# Side-chain swaps in a nanobody against a DUF4442 protein

Our target was a bacterial DUF4442 domain-containing protein, or possibly one domain of it. The site lay mostly across beta strands, bordered by loops and a stretch of helix, and mixed small hydrophobic side chains with polar and charged ones.

The target sequence: MKPINRLGRMVRLCKKLPQAWQSAALSKLFNGAVKFAGTAGIRIHQADYHQAEMRLGNKKRVQNHIKGVHAAATALLGESVTGLVFGLNVPDDKLPLLKAMDVNYVRRAQGSLKAVASLSEEQIVQIRSAEKGEVEVAVVITDEAGEEPVQARYLWAWVPKKR

The starting nanobody: QVQLVESGGGLVQPGGSLRLSCAASGFTFSNSIMTWVRQAPGKGPEWIAVILPSGATVRTDSTKGRFTISRDNAKNTLYLQMTSLKPEDTALYYCAKRDTRNFRNYYKYRGPGTQVTVSS

Folding the sequences together gives this model.
Amino acid sequence: MKPINRLGRMVRLCKKLPQAWQSAALSKLFNGAVKFAGTAGIRIHQADYHQAEMRLGNKKRVQNHIKGVHAAATALLGESVTGLVFGLNVPDDKLPLLKAMDVNYVRRAQGSLKAVASLSEEQIVQIRSAEKGEVEVAVVITDEAGEEPVQARYLWAWVPKKR
Amino acid sequence: QVQLVESGGGLVQPGGSLRLSCAASGFTFSNSIMTWVRQAPGKGPEWIAVILPSGATVRTDSTKGRFTISRDNAKNTLYLQMTSLKPEDTALYYCAKRDTRNFRNYYKYRGPGTQVTVSS
């Protein structure tokens, strides 16, 4: 699949590196553009036009008062991973915007977090072809116990850039 | 309206295999996160595996890699391939569609289930 935007071209360049270096390169690229993700130490494990995976370590700078991953950092992880896979599909003449985020914290997270997000082929066609719209980007967030400590919804929109 | 119908359960000997199917209708299956959940008698529901629209999967450690979730978006069908079945796998198995717009009822949309019984 050909890159359709600047982010996609940069991700493709990162993927030309030896496999052992790709996660670090992708993370540096993303965290350079999204400083808050960099501050939290978010790492990109994998990304393509259909899916992305990110990791967030349970480190002191993102911990709550009981040494678990802070609720806000968990929400950021979901926004970051959904925003990445969404953003890879948004044409350069469109502005991607987070429209809504709903996060329900259903259990205490144990350890570090992993998030996987994806788009369907139908959603990708819609994002690439429609002048504007919105999609809910599928996401699953798990902890080191293999449980889902959070149930989350991320609604992303794209609109034409201003003249 | 959302409809989910499971099939493929039955009685099987320890060490055997089964392939469960879940026929879906009434929603855009290809955009949905789908889940297999099981419930043994006297126990709460236990999720087994989740599959995202791209085919990416997340699964529980409790099945120790013996179960594989898959989907066929063209046929609106979800599958669970079970191998090396053990008596502790005996349960009602059902598929569920996630409802992230009302996350207090995250498993609102589920089928009636198919019984898997592992017994010699």

Every structure and outcome here reflects how a predictive model saw the interface, and none was measured in a lab. A script made each variant from the best design so far, which we'll call the template. Residues are numbered sequentially along each chain, without an antibody numbering scheme, and all swaps were in the nanobody.

## N31R

We began in CDR1 with N31R, and predicted affinity was far lower. The asparagine had hydrogen-bonded to target S120 and rested against Q123. With arginine, the nanobody could not be placed reliably, perhaps because the longer side chain overshot those partners.

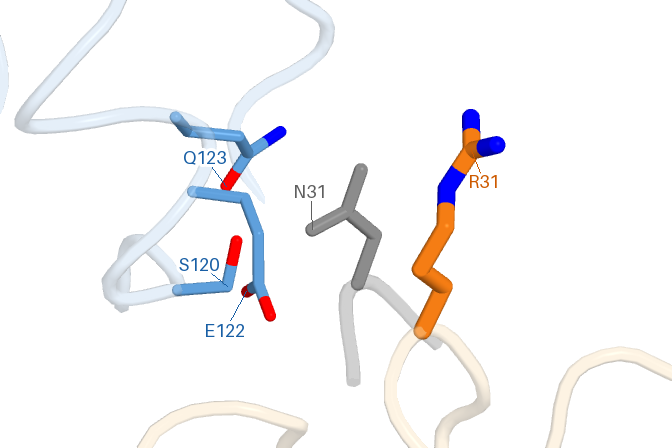
N31R, with the old side chain in gray, the new one in orange, and target S120, E122 and Q123 in blue. The close-ups each come from a single predicted structure, whose polar contacts are dashed; only those that persist from model to model count as bonds in the text.

## R101G

R101G, in CDR3, made the modelled interaction much weaker. The arginine had lain against target R153 despite their shared positive charge, yet removing it left no dependable binding position. Glycine may have made the loop too flexible.

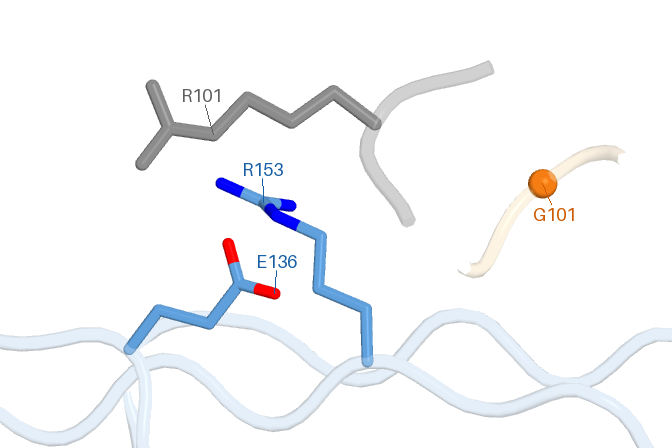
R101G laid onto the template's pose, near target E136 and R153.

## V58K and Y106F

Pairing V58K in CDR2 with Y106F in CDR3 sharply lowered predicted affinity. The valine had touched target V140 and T142, and the tyrosine had met target Q151. The variant's placement was uncertain. A charge beside a hydrophobic surface could have been costly, but so could the missing hydroxyl.

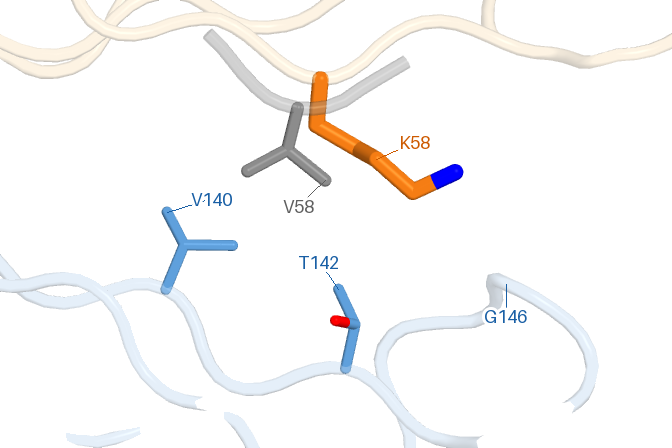
V58K with target V140, T142 and G146.

## P53K

With P53K in CDR2, the modelled interaction got far weaker. Proline had fitted against target S120 and A138, and lysine gave no convincing complex. That spot may have needed a compact residue that also restrained the backbone.

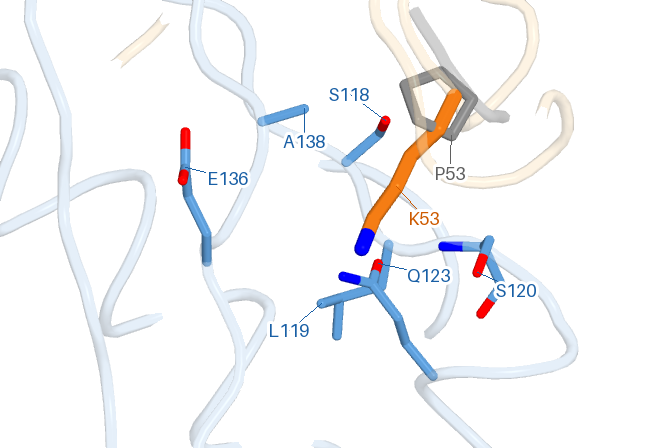
P53K superimposed on the template's pose, near target S118, S120 and A138.

## R101V and F103L

Two CDR3 swaps, R101V and F103L, left predicted affinity about the same, so the template stayed. Valine gave up the contact with target R153 and found no consistent partner. Leucine kept phenylalanine's contacts with target D102 and N104 and added V103, Q151 and A152. A gain may have offset a loss, or neither swap mattered much.

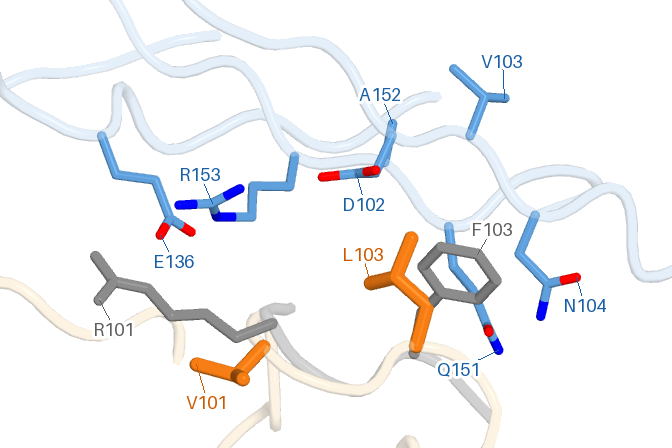
R101V and F103L with target D102, N104, Q151 and R153.

## S30P

Back in CDR1, S30P strengthened the modelled interaction and entered the template. Serine had hydrogen-bonded to target E122, whereas proline only grazed target S120, so the contacts did not explain the gain. Proline's ring may have steadied a useful loop shape.

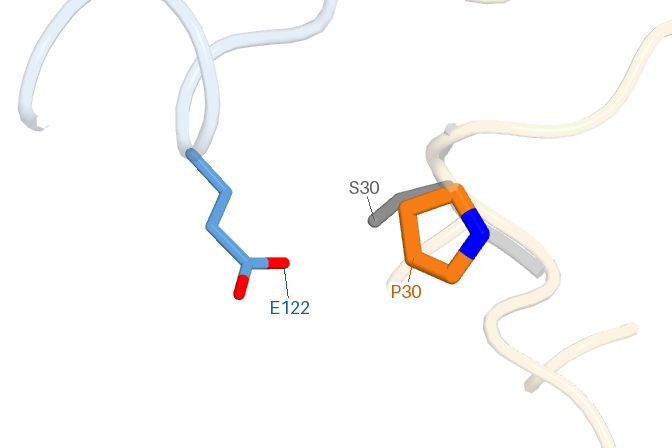
S30P beside target E122.

## S54R and R98S

Next came S54R in CDR2 with R98S in CDR3, and predicted affinity fell steeply. S54 had nestled against target H50 and Q51, hydrogen-bonding to Q51 and, through the backbone, to S118. R98 had formed a salt bridge with target E148 and a hydrogen bond to the V139 backbone. No trustworthy arrangement emerged, and we could not divide the blame between the swaps.

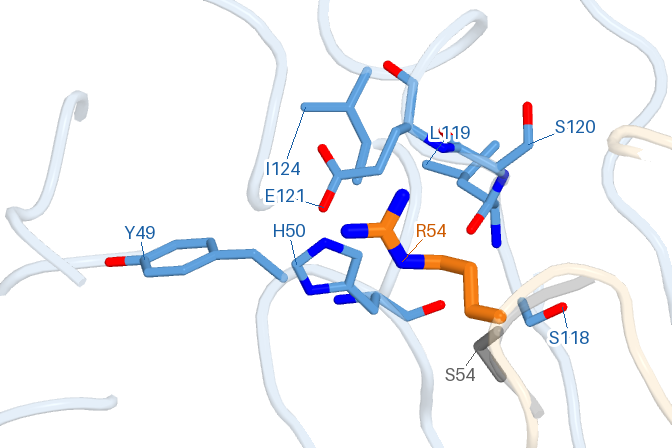
S54R laid onto the template's pose, near target H50, S118 and E121.

## P30S and Y107F

Predicted affinity was lower for P30S combined with the CDR3 swap Y107F. The restored serine only brushed target S120 and E122. Phenylalanine, lacking a hydroxyl, lost tyrosine's hydrogen bond to target E148. Undoing the proline could have accounted for the drop by itself, so that bond's value remained unclear.

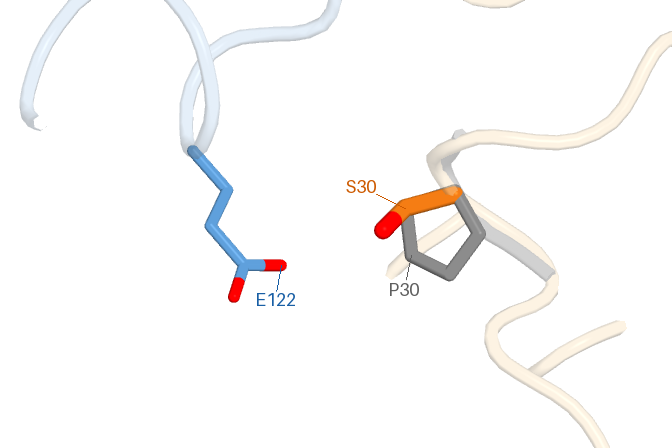
P30S beside target E122.

## P53V

P53V left the modelled interaction much weaker. Where proline had met target S120 and A138, valine yielded no reliable docking. Since a small hydrophobic residue had fared like lysine, proline's particular shape or backbone constraint probably mattered to CDR2.

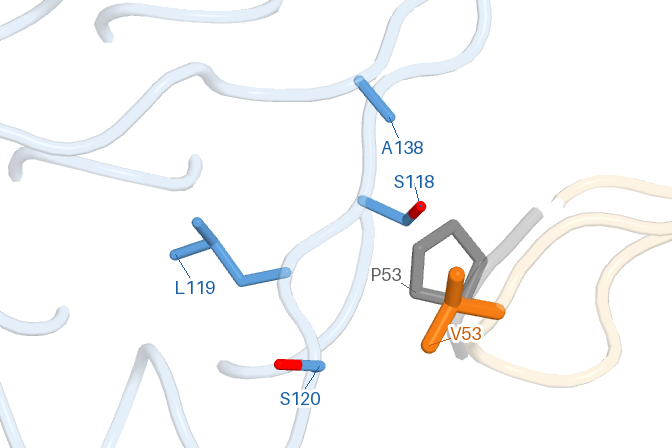
P53V with target S118, L119, S120 and A138.

## V50Y

At the start of CDR2, V50Y gave higher predicted affinity and was carried forward. Valine had scarcely reached target V140. Tyrosine lay against both V140 and E148 and hydrogen-bonded to the glutamate, while nanobody I33 gained contact with target V139. The ring apparently filled a gap, bringing its hydroxyl to a good acceptor.

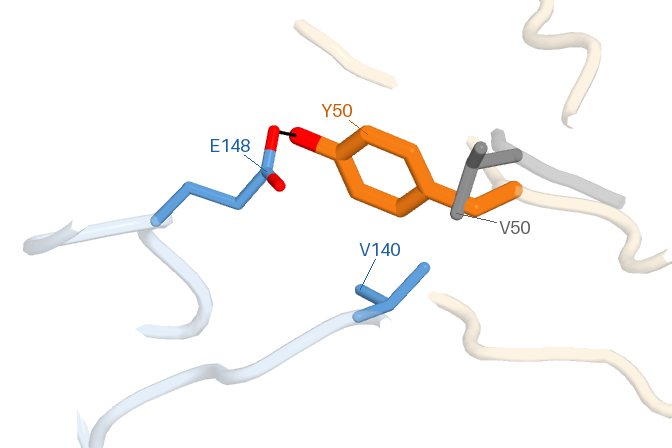
V50Y with target V140 and E148.

## Y50V and Y106L

Combining Y50V with Y106L greatly weakened the modelled interaction. Valine only skimmed target V140 and E148. In CDR3, leucine still touched target Q151 but lost a hydrogen bond to the A152 backbone. Nanobody V58, R98 and Y107 also lost their links to target V116, V139 and E148, respectively, suggesting a wider shift to which either swap could have contributed.

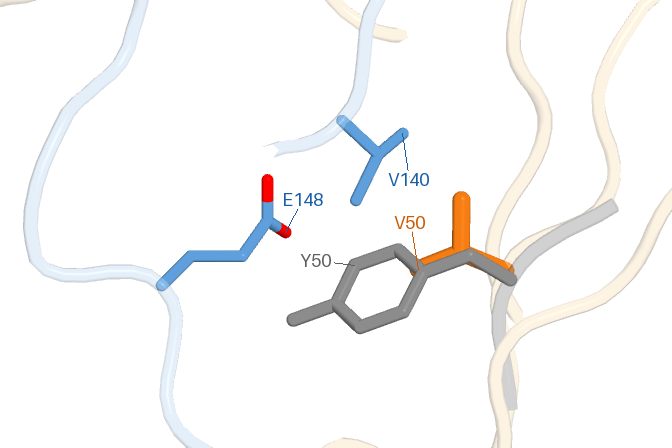
Y50V with target V140 and E148.

## V58Y

For V58Y in CDR2, predicted affinity was much lower. Valine had sat against target V116 and V140; tyrosine kept V116 but traded V140 for K114 and T142. Nanobody I33, Y50 and L52 lost packing against target V140, E148 and A138, respectively. The larger ring may have pushed its neighbours out of position.

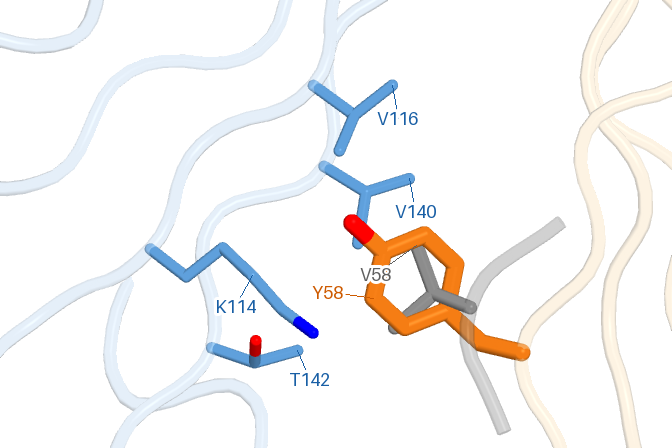
V58Y among target K114, V116, V140 and T142.

## P30S and A56Y

P30S together with the CDR2 swap A56Y left the modelled interaction essentially unchanged, and neither was kept. Serine regained its hydrogen bond to target E122. Alanine had hardly reached target Q51 and V116, whereas tyrosine leaned on both and hydrogen-bonded to K114. Nanobody I33 and L52 lost some packing. Giving up proline may have cancelled a benefit from tyrosine.

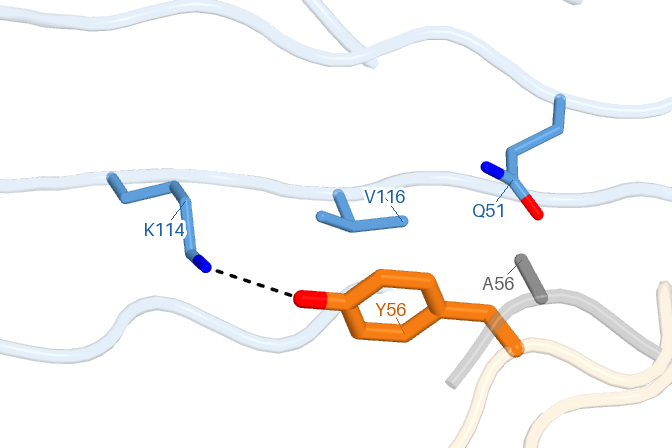
A56Y with target Q51, K114 and V116.

## R101K

On its own, R101K lowered predicted affinity. Arginine had been close to target R153; lysine made no lasting contact, and nanobody F103 lost touch with target V103. Preserving the charge was apparently not enough to preserve CDR3's fit.

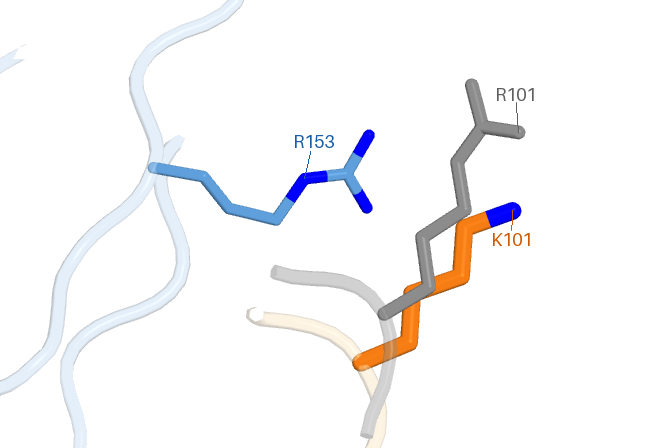
R101K beside target R153.

## A56Y and R101K

When A56Y accompanied R101K, the modelled interaction got stronger, and this variant became the template. Tyrosine again turned alanine's glancing contacts into packing against target Q51 and V116, with a hydrogen bond to K114. This time lysine rested against target R153. Nanobody P30 met target E122 and framework W47 hydrogen-bonded to target E147, although nanobody I33 and L52 lost some packing.

Comparison with R101K alone pointed to A56Y as the helpful swap. Whether lysine helped alongside it or was merely tolerated stayed open.

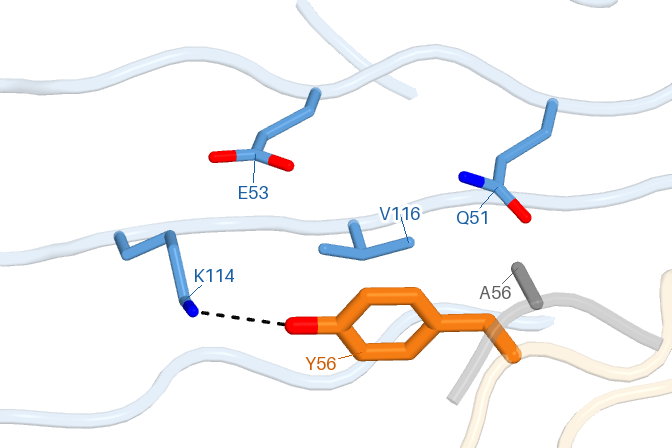
A56Y with target Q51, E53, K114 and V116.

## S54F

S54F, in CDR2, brought predicted affinity far down and was discarded. Phenylalanine retained only the contact with target H50, losing serine's hydrogen bonds to Q51 and S118. Nanobody Y56 left target Q51 and reached V140, while nanobody V58 picked up target T142. The ring probably displaced the loop from a tight polar spot.

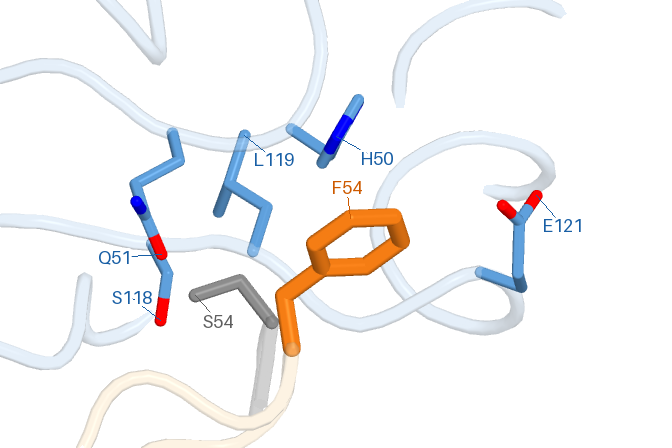
S54F with target H50, Q51 and S118.

## The resulting design

The best design overall was the A56Y and R101K variant, which also carried S30P and V50Y. Its predicted affinity was far higher than the starting nanobody's, and its interface was modelled with confidence.

Its sequence: QVQLVESGGGLVQPGGSLRLSCAASGFTFPNSIMTWVRQAPGKGPEWIAYILPSGYTVRTDSTKGRFTISRDNAKNTLYLQMTSLKPEDTALYYCAKRDTKNFRNYYKYRGPGTQVTVSS

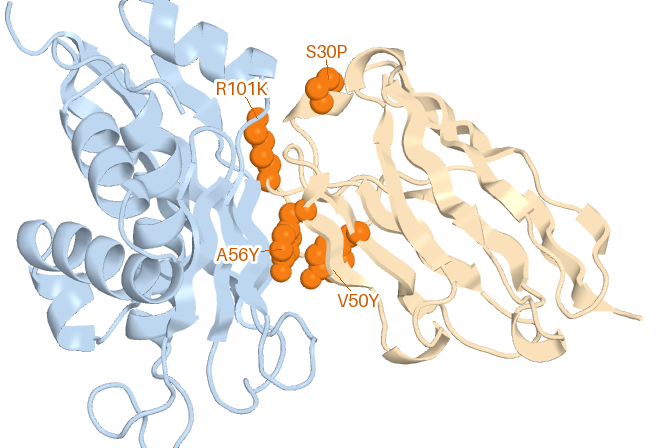
The whole complex, with the target in pale blue, the nanobody in pale orange, and the side chains changed by S30P, V50Y, A56Y and R101K as orange spheres.

## What this target wanted from a binder

So what did the predictions favor? In CDR2, they favored tyrosine where a small residue had fallen short of a hydrophobic surface with a polar partner nearby: Y50 at target V140 and E148, and Y56 at target V116 and K114. Where the fit was already close, they favored compact residues, namely rigid P53, polar S54 and hydrophobic V58. Nanobody L52 covered target V116, S118 and V140 but was never varied.

In CDR1, they preferred proline at 30 and a short, hydrogen-bonding asparagine at 31. In CDR3, the best design retained R98 opposite target E148, T100 at target E136, and aromatic F103 and Y106 near target Q151, though none of these was tested alone. Nanobody position 101 suited arginine or, alongside Y56, lysine, despite the nearby target R153.

The predictions argued against arginine at nanobody position 31, replacing P53, bulky residues at 54 or 58, and glycine at 101. Added bulk was favored only where there appeared to be room to fill.